# Minibinder variants against a Dialister thioesterase-like protein

The target is a fluoroacetyl-CoA-specific thioesterase-like domain-containing protein from Dialister.

Target sequence: MINLEDFLAVGQNAIARRVVQQSDCADNYENDFKGLLSTPRLIHWALDASIEAIDPYLPDDYASISLGVSFVHTAPTSIGMTVTVHAAIIAITDHDVTLDVKAWDEQGEIAHGTHRRAIVLKEDVLKKVEERARLLMIRQANEQIKEMN

Starting binder sequence: QESLVDRFANYYVRVISRDGDFLHVGLENEDGELAVVRIDLRTLTAEPADPAAYPYIFEYIDPARSRRRLRQRQKGNPIRFILRLAPRIARRRQ

All structures and outcomes here are computational predictions, not laboratory measurements.

## 1. Binder position 18

The short version for leucine in place of Arg18: likely better binding. This first-strand residue keeps its backbone hydrogen bonds to target Asn13 and Ile15, but trades a salt bridge with target Glu52 and contact with Ala14 for packing against Glu52 and Pro56. Binder Ile89 and Arg93 also reach that proline, suggesting that a compact nonpolar side chain fits more snugly here. The variant becomes the current lead.

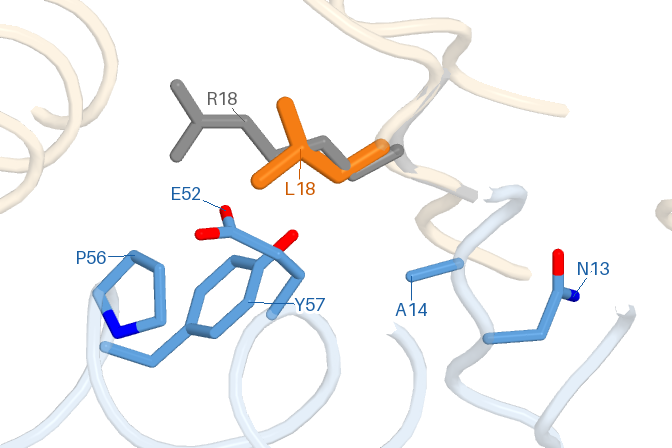
Leucine in place of Arg18 near target Glu52 and Pro56, with the old side chain gray, the new one orange and target residues blue. Throughout, dashed lines are the polar contacts of just the one model drawn; the description keeps to bonds found in a majority of the models.

## 2. Binder position 89

In predicted binding, methionine in place of Ile89 is a step backward from the current lead. Both residues meet target Pro56 and Tyr57 from the fourth helix, but binder Tyr60 loses target Asp100, and binder Arg92 loses packing against target Asp60. Branched isoleucine may steady the interface better than flexible methionine, and it stays.

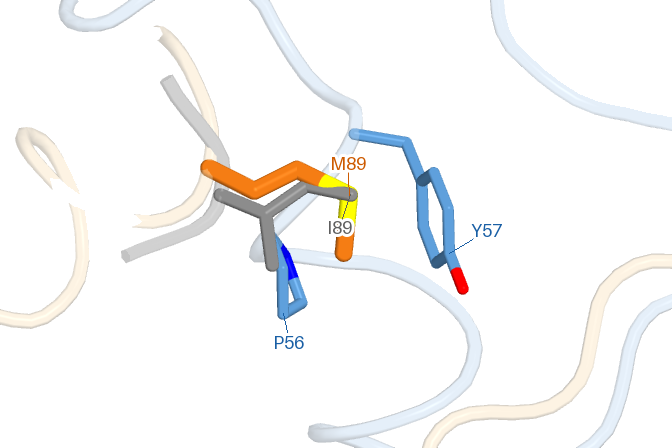
Methionine in place of Ile89, beside target Pro56 and Tyr57.

## 3. Binder positions 15, 18, 20 and 60

In silico, alanine in place of Val15, arginine in place of Leu18, aspartate in place of Gly20 and valine in place of Tyr60 should sharply lower affinity. Arg18 only grazes the target, without the earlier backbone pairing. Val60 loses the tyrosine's hold on target His86, Ala88, Ile90 and Asp100. These losses probably matter more than the marginal contacts at binder positions 15 and 20. The lead stands.

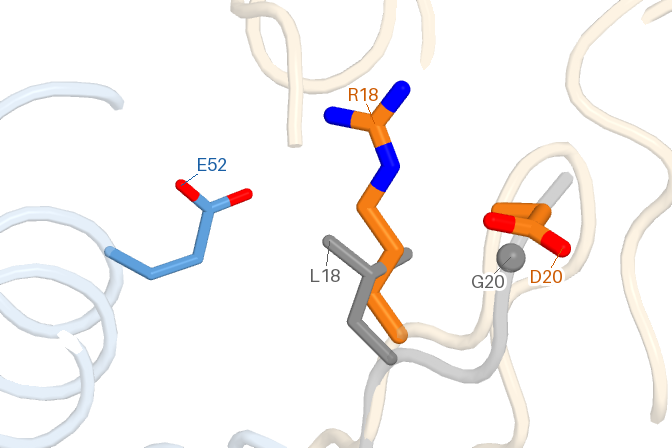
Arginine in place of Leu18 and aspartate in place of Gly20 near target Glu52, with the old binder overlaid on the new pose.

## 4. Binder positions 19, 91 and 92

Tryptophan in place of Asp19, histidine in place of Arg91 and valine in place of Arg92 on the target: probable severe impairment. The variant cannot be placed reliably and is dropped. In the lead, Asp19 and Arg91 form salt bridges with target Arg17 and Asp60 respectively, while Arg92 donates hydrogen bonds to the target backbone. Removing these charged groups may explain the result.

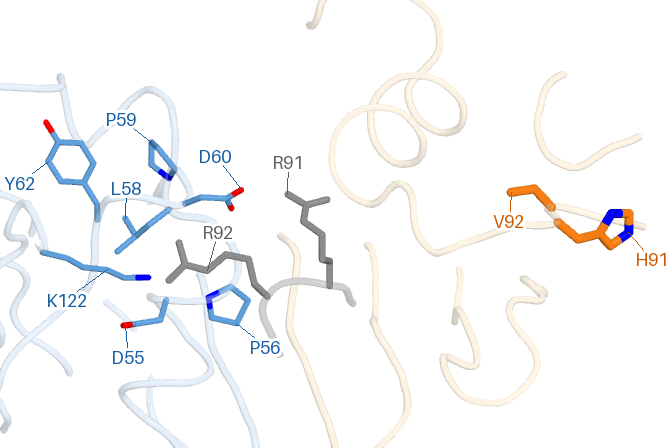
Valine in place of Arg92 and histidine in place of Arg91, overlaid on the earlier pose near target Asp55, Leu58 and Asp60.

## 5. Binder positions 56, 57 and 72

The short version for leucine in place of Tyr56, valine in place of Ile57 and glutamate in place of Gln72: likely better binding. In the second helix, Leu56 keeps target Ile15, adds packing against His86 and Trp104, and hydrogen-bonds to His86 through its backbone. Val57 retains the backbone bond to target Asn13, and position 72 makes no lasting contact. The smaller leucine plausibly lets the helix settle closer, though it is not tested alone. This becomes the current lead.

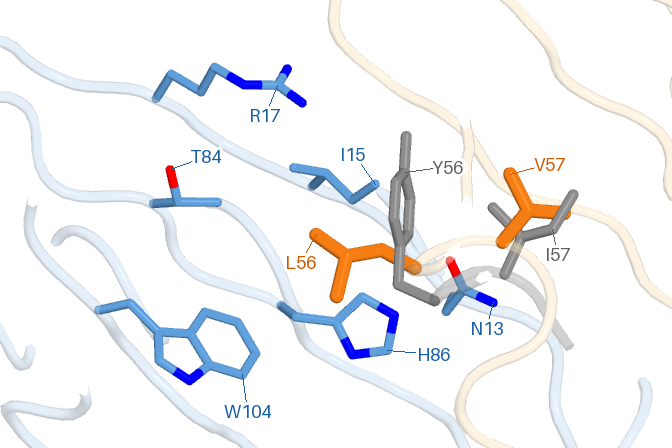
Leucine in place of Tyr56 and valine in place of Ile57, near target Asn13, Ile15, His86 and Trp104.

## 6. Binder positions 18, 59 and 62

For modelled binding, tyrosine in place of Leu18, aspartate in place of Glu59 and glutamate in place of Asp62 are a large step backward. No dependable pose emerges. Tyrosine may crowd target Glu52 and Pro56, but the other mutations also alter contacting residues: Glu59 pairs with target Lys102, and Asp62 rests against target Val10. None is kept.

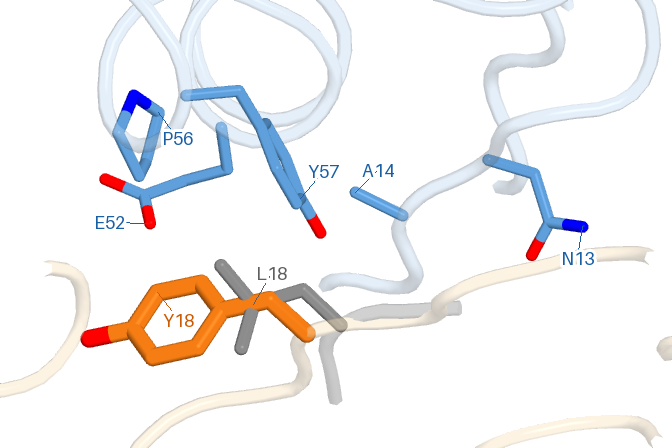
Tyrosine in place of Leu18, overlaid on the earlier pose near target Glu52 and Pro56.

## 7. Binder position 92

In silico, lysine in place of Arg92 should leave affinity about the same. Lysine keeps hydrogen bonds to the backbone of target Asp55 and Leu58, while losing those to Pro59 and Tyr62 and the Asp60 salt bridge. Relief of repulsion from target Lys122 may compensate. The lead keeps arginine.

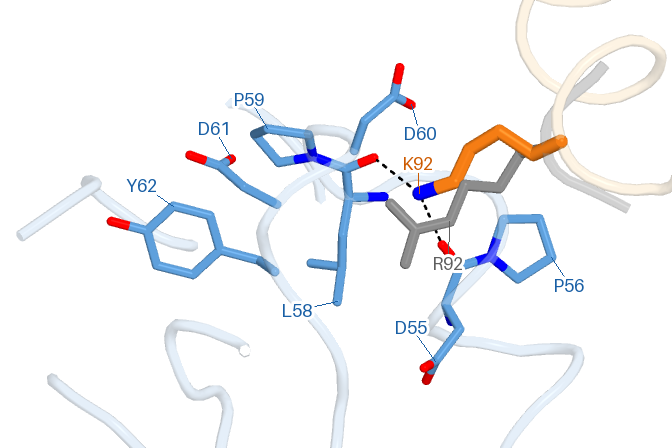
Lysine in place of Arg92, near target Asp55, Leu58 and Asp60.

## 8. Binder positions 59, 69, 70 and 92

Alanine in place of Glu59, leucine in place of Arg69, alanine in place of Leu70 and lysine in place of Arg92 on the target: probable impairment. Positions 59 and 69 lose salt bridges to target Lys102 and Asp6 respectively, and the shortened Ala70 no longer reaches target Ala9. Since Lys92 alone is neutral, these losses are the likelier cause. The variant is set aside.

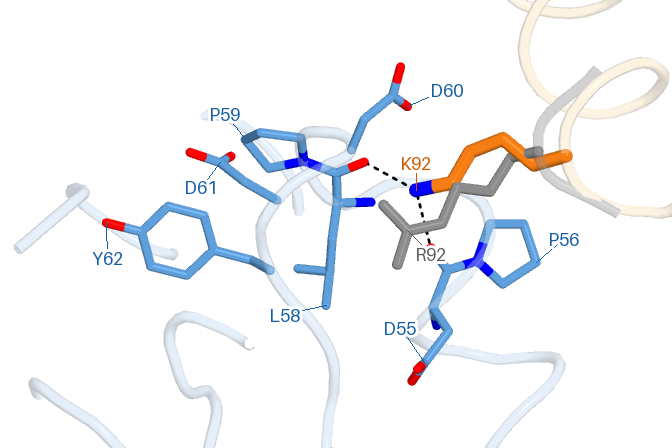
Lysine in place of Arg92, beside target Asp55, Pro56, Leu58 and Asp60.

## 9. Binder positions 18, 57 and 69

The short version for tyrosine in place of Leu18, leucine in place of Val57 and leucine in place of Arg69: likely much worse binding. The pose is too uncertain to read. Crowding at position 18 is again plausible, as is the cost of removing Arg69's charge beside target Glu5 and Asp6. The lead is unchanged.

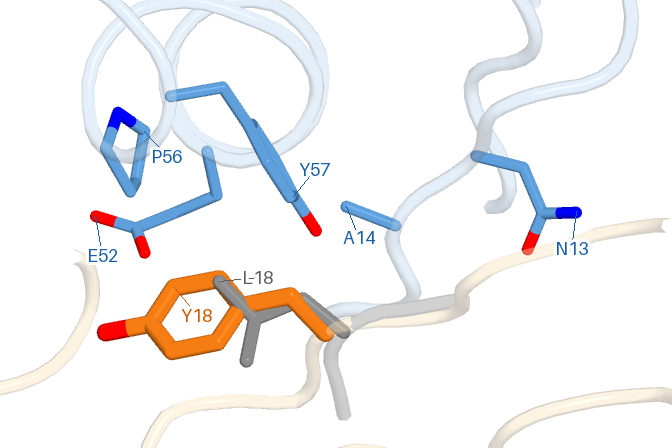
Tyrosine in place of Leu18, superposed on the earlier pose near target Asn13, Glu52 and Pro56.

## 10. Binder positions 36, 49, 87 and 92

In predicted binding, leucine in place of Val36, valine in place of Ala49, glutamate in place of Pro87 and lysine in place of Arg92 improve on the current lead. The contacts do not explain why. Positions 36 (third strand), 49 (loop) and 87 (fourth helix) make no lasting target contact, and Lys92 keeps only its bonds to the backbone of target Asp55 and Leu58. Removing a helical proline might stabilize the binder itself. All four mutations carry forward.

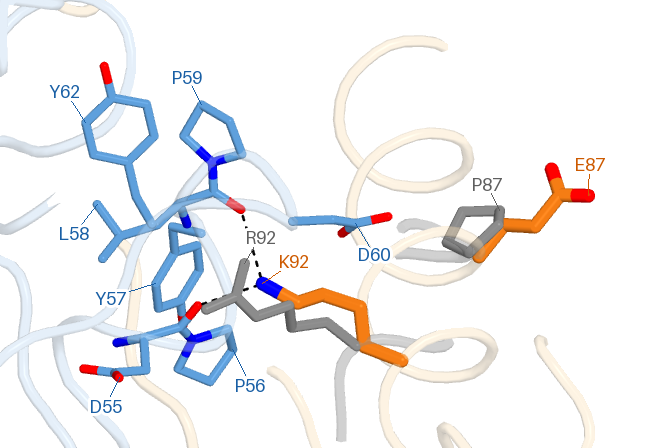
Lysine in place of Arg92 and glutamate in place of Pro87, shown with target Asp55, Leu58 and Asp60.

## 11. Binder positions 12, 29 and 80

In silico, valine in place of Tyr12, arginine in place of Asn29 and proline in place of Arg80 should barely alter affinity. None of these positions engages the target steadily before or after, which fits the outcome. The lead stays.

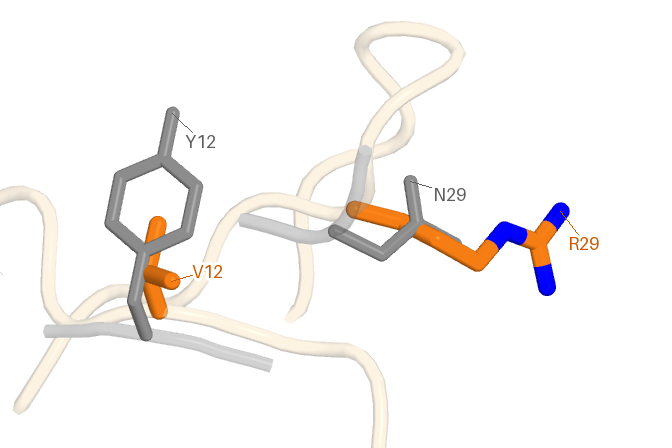
Valine in place of Tyr12 and arginine in place of Asn29, with no target residue close enough to draw.

## 12. Binder positions 16, 17, 85 and 88

Tyrosine in place of Ile16, tryptophan in place of Ser17, phenylalanine in place of Leu85 and asparagine in place of Arg88 on the target: probable severe impairment. No reliable complex is predicted. The aromatic rings may be too bulky where Ile16 and Leu85 meet target Tyr57 and Ser17 bonds to target Asn13. Asparagine also cannot reproduce Arg88's salt bridge to target Asp60. The variant is dropped.

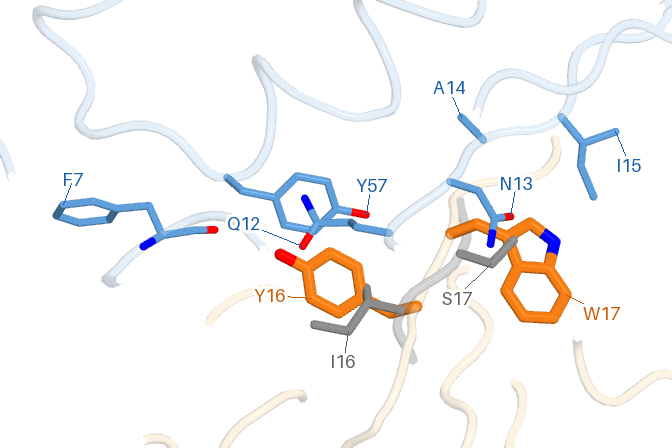
Tyrosine in place of Ile16 and tryptophan in place of Ser17, overlaid on the earlier pose near target Asn13 and Tyr57.

## 13. Binder positions 16, 60 and 89

The short version for leucine in place of Ile16, valine in place of Tyr60 and leucine in place of Ile89: likely much worse binding. Leu16 shifts from target Tyr57 to Gln12, while Leu89 keeps its neighbors. Val60 touches target Gly11 instead of the patch from His86 to Asp100, probably because it lacks tyrosine's reach and hydroxyl. The lead stands.

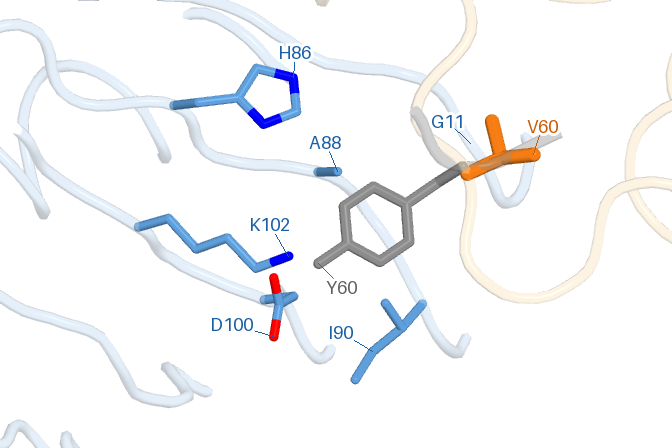
Valine in place of Tyr60, with target Gly11, His86, Ala88, Ile90 and Asp100.

## 14. Binder positions 59, 60, 63 and 73

For modelled binding, aspartate in place of Glu59, leucine in place of Tyr60, glutamate in place of Pro63 and glutamine in place of Arg73 are a step backward. Asp59 preserves the salt bridge to target Lys102, and position 63 loses only a glancing contact. Leu60 reaches just target Asp100, with no hydrogen bond. Gln73 loses target Phe7 and bonds to the backbone of Glu5 instead of Asp6 and Phe7. These last two mutations seem the likeliest causes, and nothing carries forward.

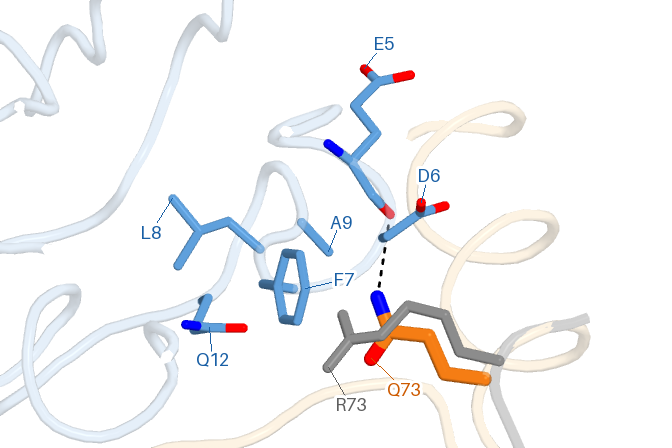
Glutamine in place of Arg73, near target Glu5, Asp6 and Phe7.

## 15. Binder positions 17, 57, 69 and 73

In silico, lysine in place of Ser17, phenylalanine in place of Val57, leucine in place of Arg69 and proline in place of Arg73 should greatly lower affinity. The pose is unresolved. The larger residues may crowd target Asn13, while the third helix gives up arginines facing target Glu5 and Asp6 and gains a potentially disruptive proline. The lead stays.

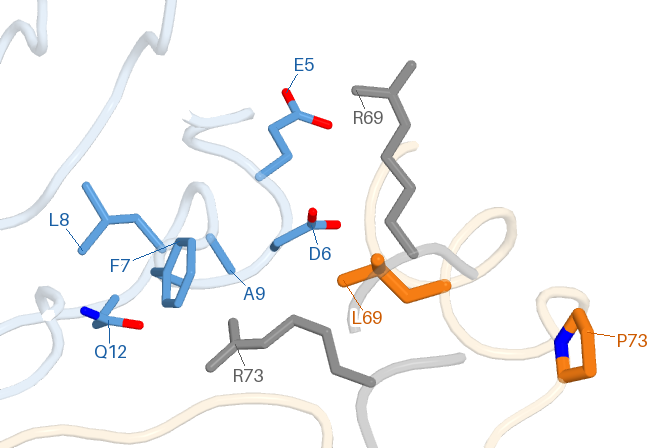
Proline in place of Arg73 and leucine in place of Arg69, overlaid on the earlier pose near target Glu5, Asp6 and Phe7.

## 16. Binder positions 16, 19, 85 and 93

Leucine in place of Ile16, glutamine in place of Asp19, methionine in place of Leu85 and methionine in place of Arg93 on the target: probable impairment. Leu16 and Met85 still meet target Tyr57. Positions 19 and 93 lose salt bridges to target Arg17 and Glu52 respectively, and binder Glu59 loses its bridge to target Lys102. Weaker charge pairing is a plausible cause. The variant is not kept.

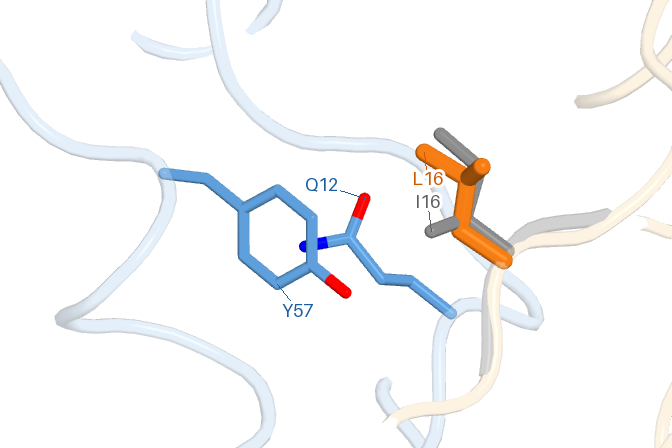
Leucine in place of Ile16, near target Gln12 and Tyr57.

## What the target wants

The best design is variant 10, which also carries the mutations of variants 1 and 5. It is predicted to bind far better than the start, with a confidently modelled interface.

Final binder sequence: QESLVDRFANYYVRVISLDGDFLHVGLENEDGELALVRIDLRTLTAEPVDPAAYPLVFEYIDPARSRRRLRERQKGNPIRFILRLAERIARKRQ

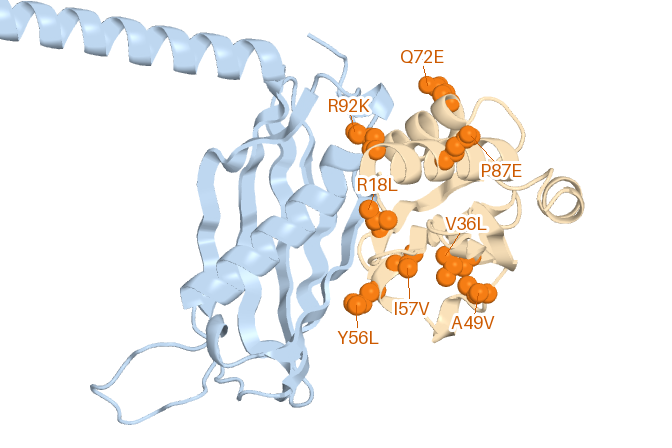
The final complex, with the target pale blue, the binder pale orange and side chains that differ from the start as orange spheres.

The predictions favor a binder strand paired with target Asn13 and Ile15, and aliphatic side chains around target Pro56 and Tyr57: binder Ile16, Leu18, Leu85 and Ile89. On the target's sheet, they favor binder Leu56 against His86 and Trp104, and binder Tyr60 spanning His86, Ala88, Ile90 and Asp100.

Complementary charges appear useful too. Binder Asp19 and Glu59 face target Arg17 and Lys102, while binder Arg69, Arg88 and Arg93 face target Glu5, Asp60 and Glu52. Binder Arg73 and either lysine or arginine at position 92 donate hydrogen bonds to the target backbone.

The predictions disfavor methionine at binder position 89 and prefer leucine to arginine at 18. They also argue against bulky residues at 16 to 18, smaller ones at 60 and removal of the paired charges, although that evidence comes from combined mutations.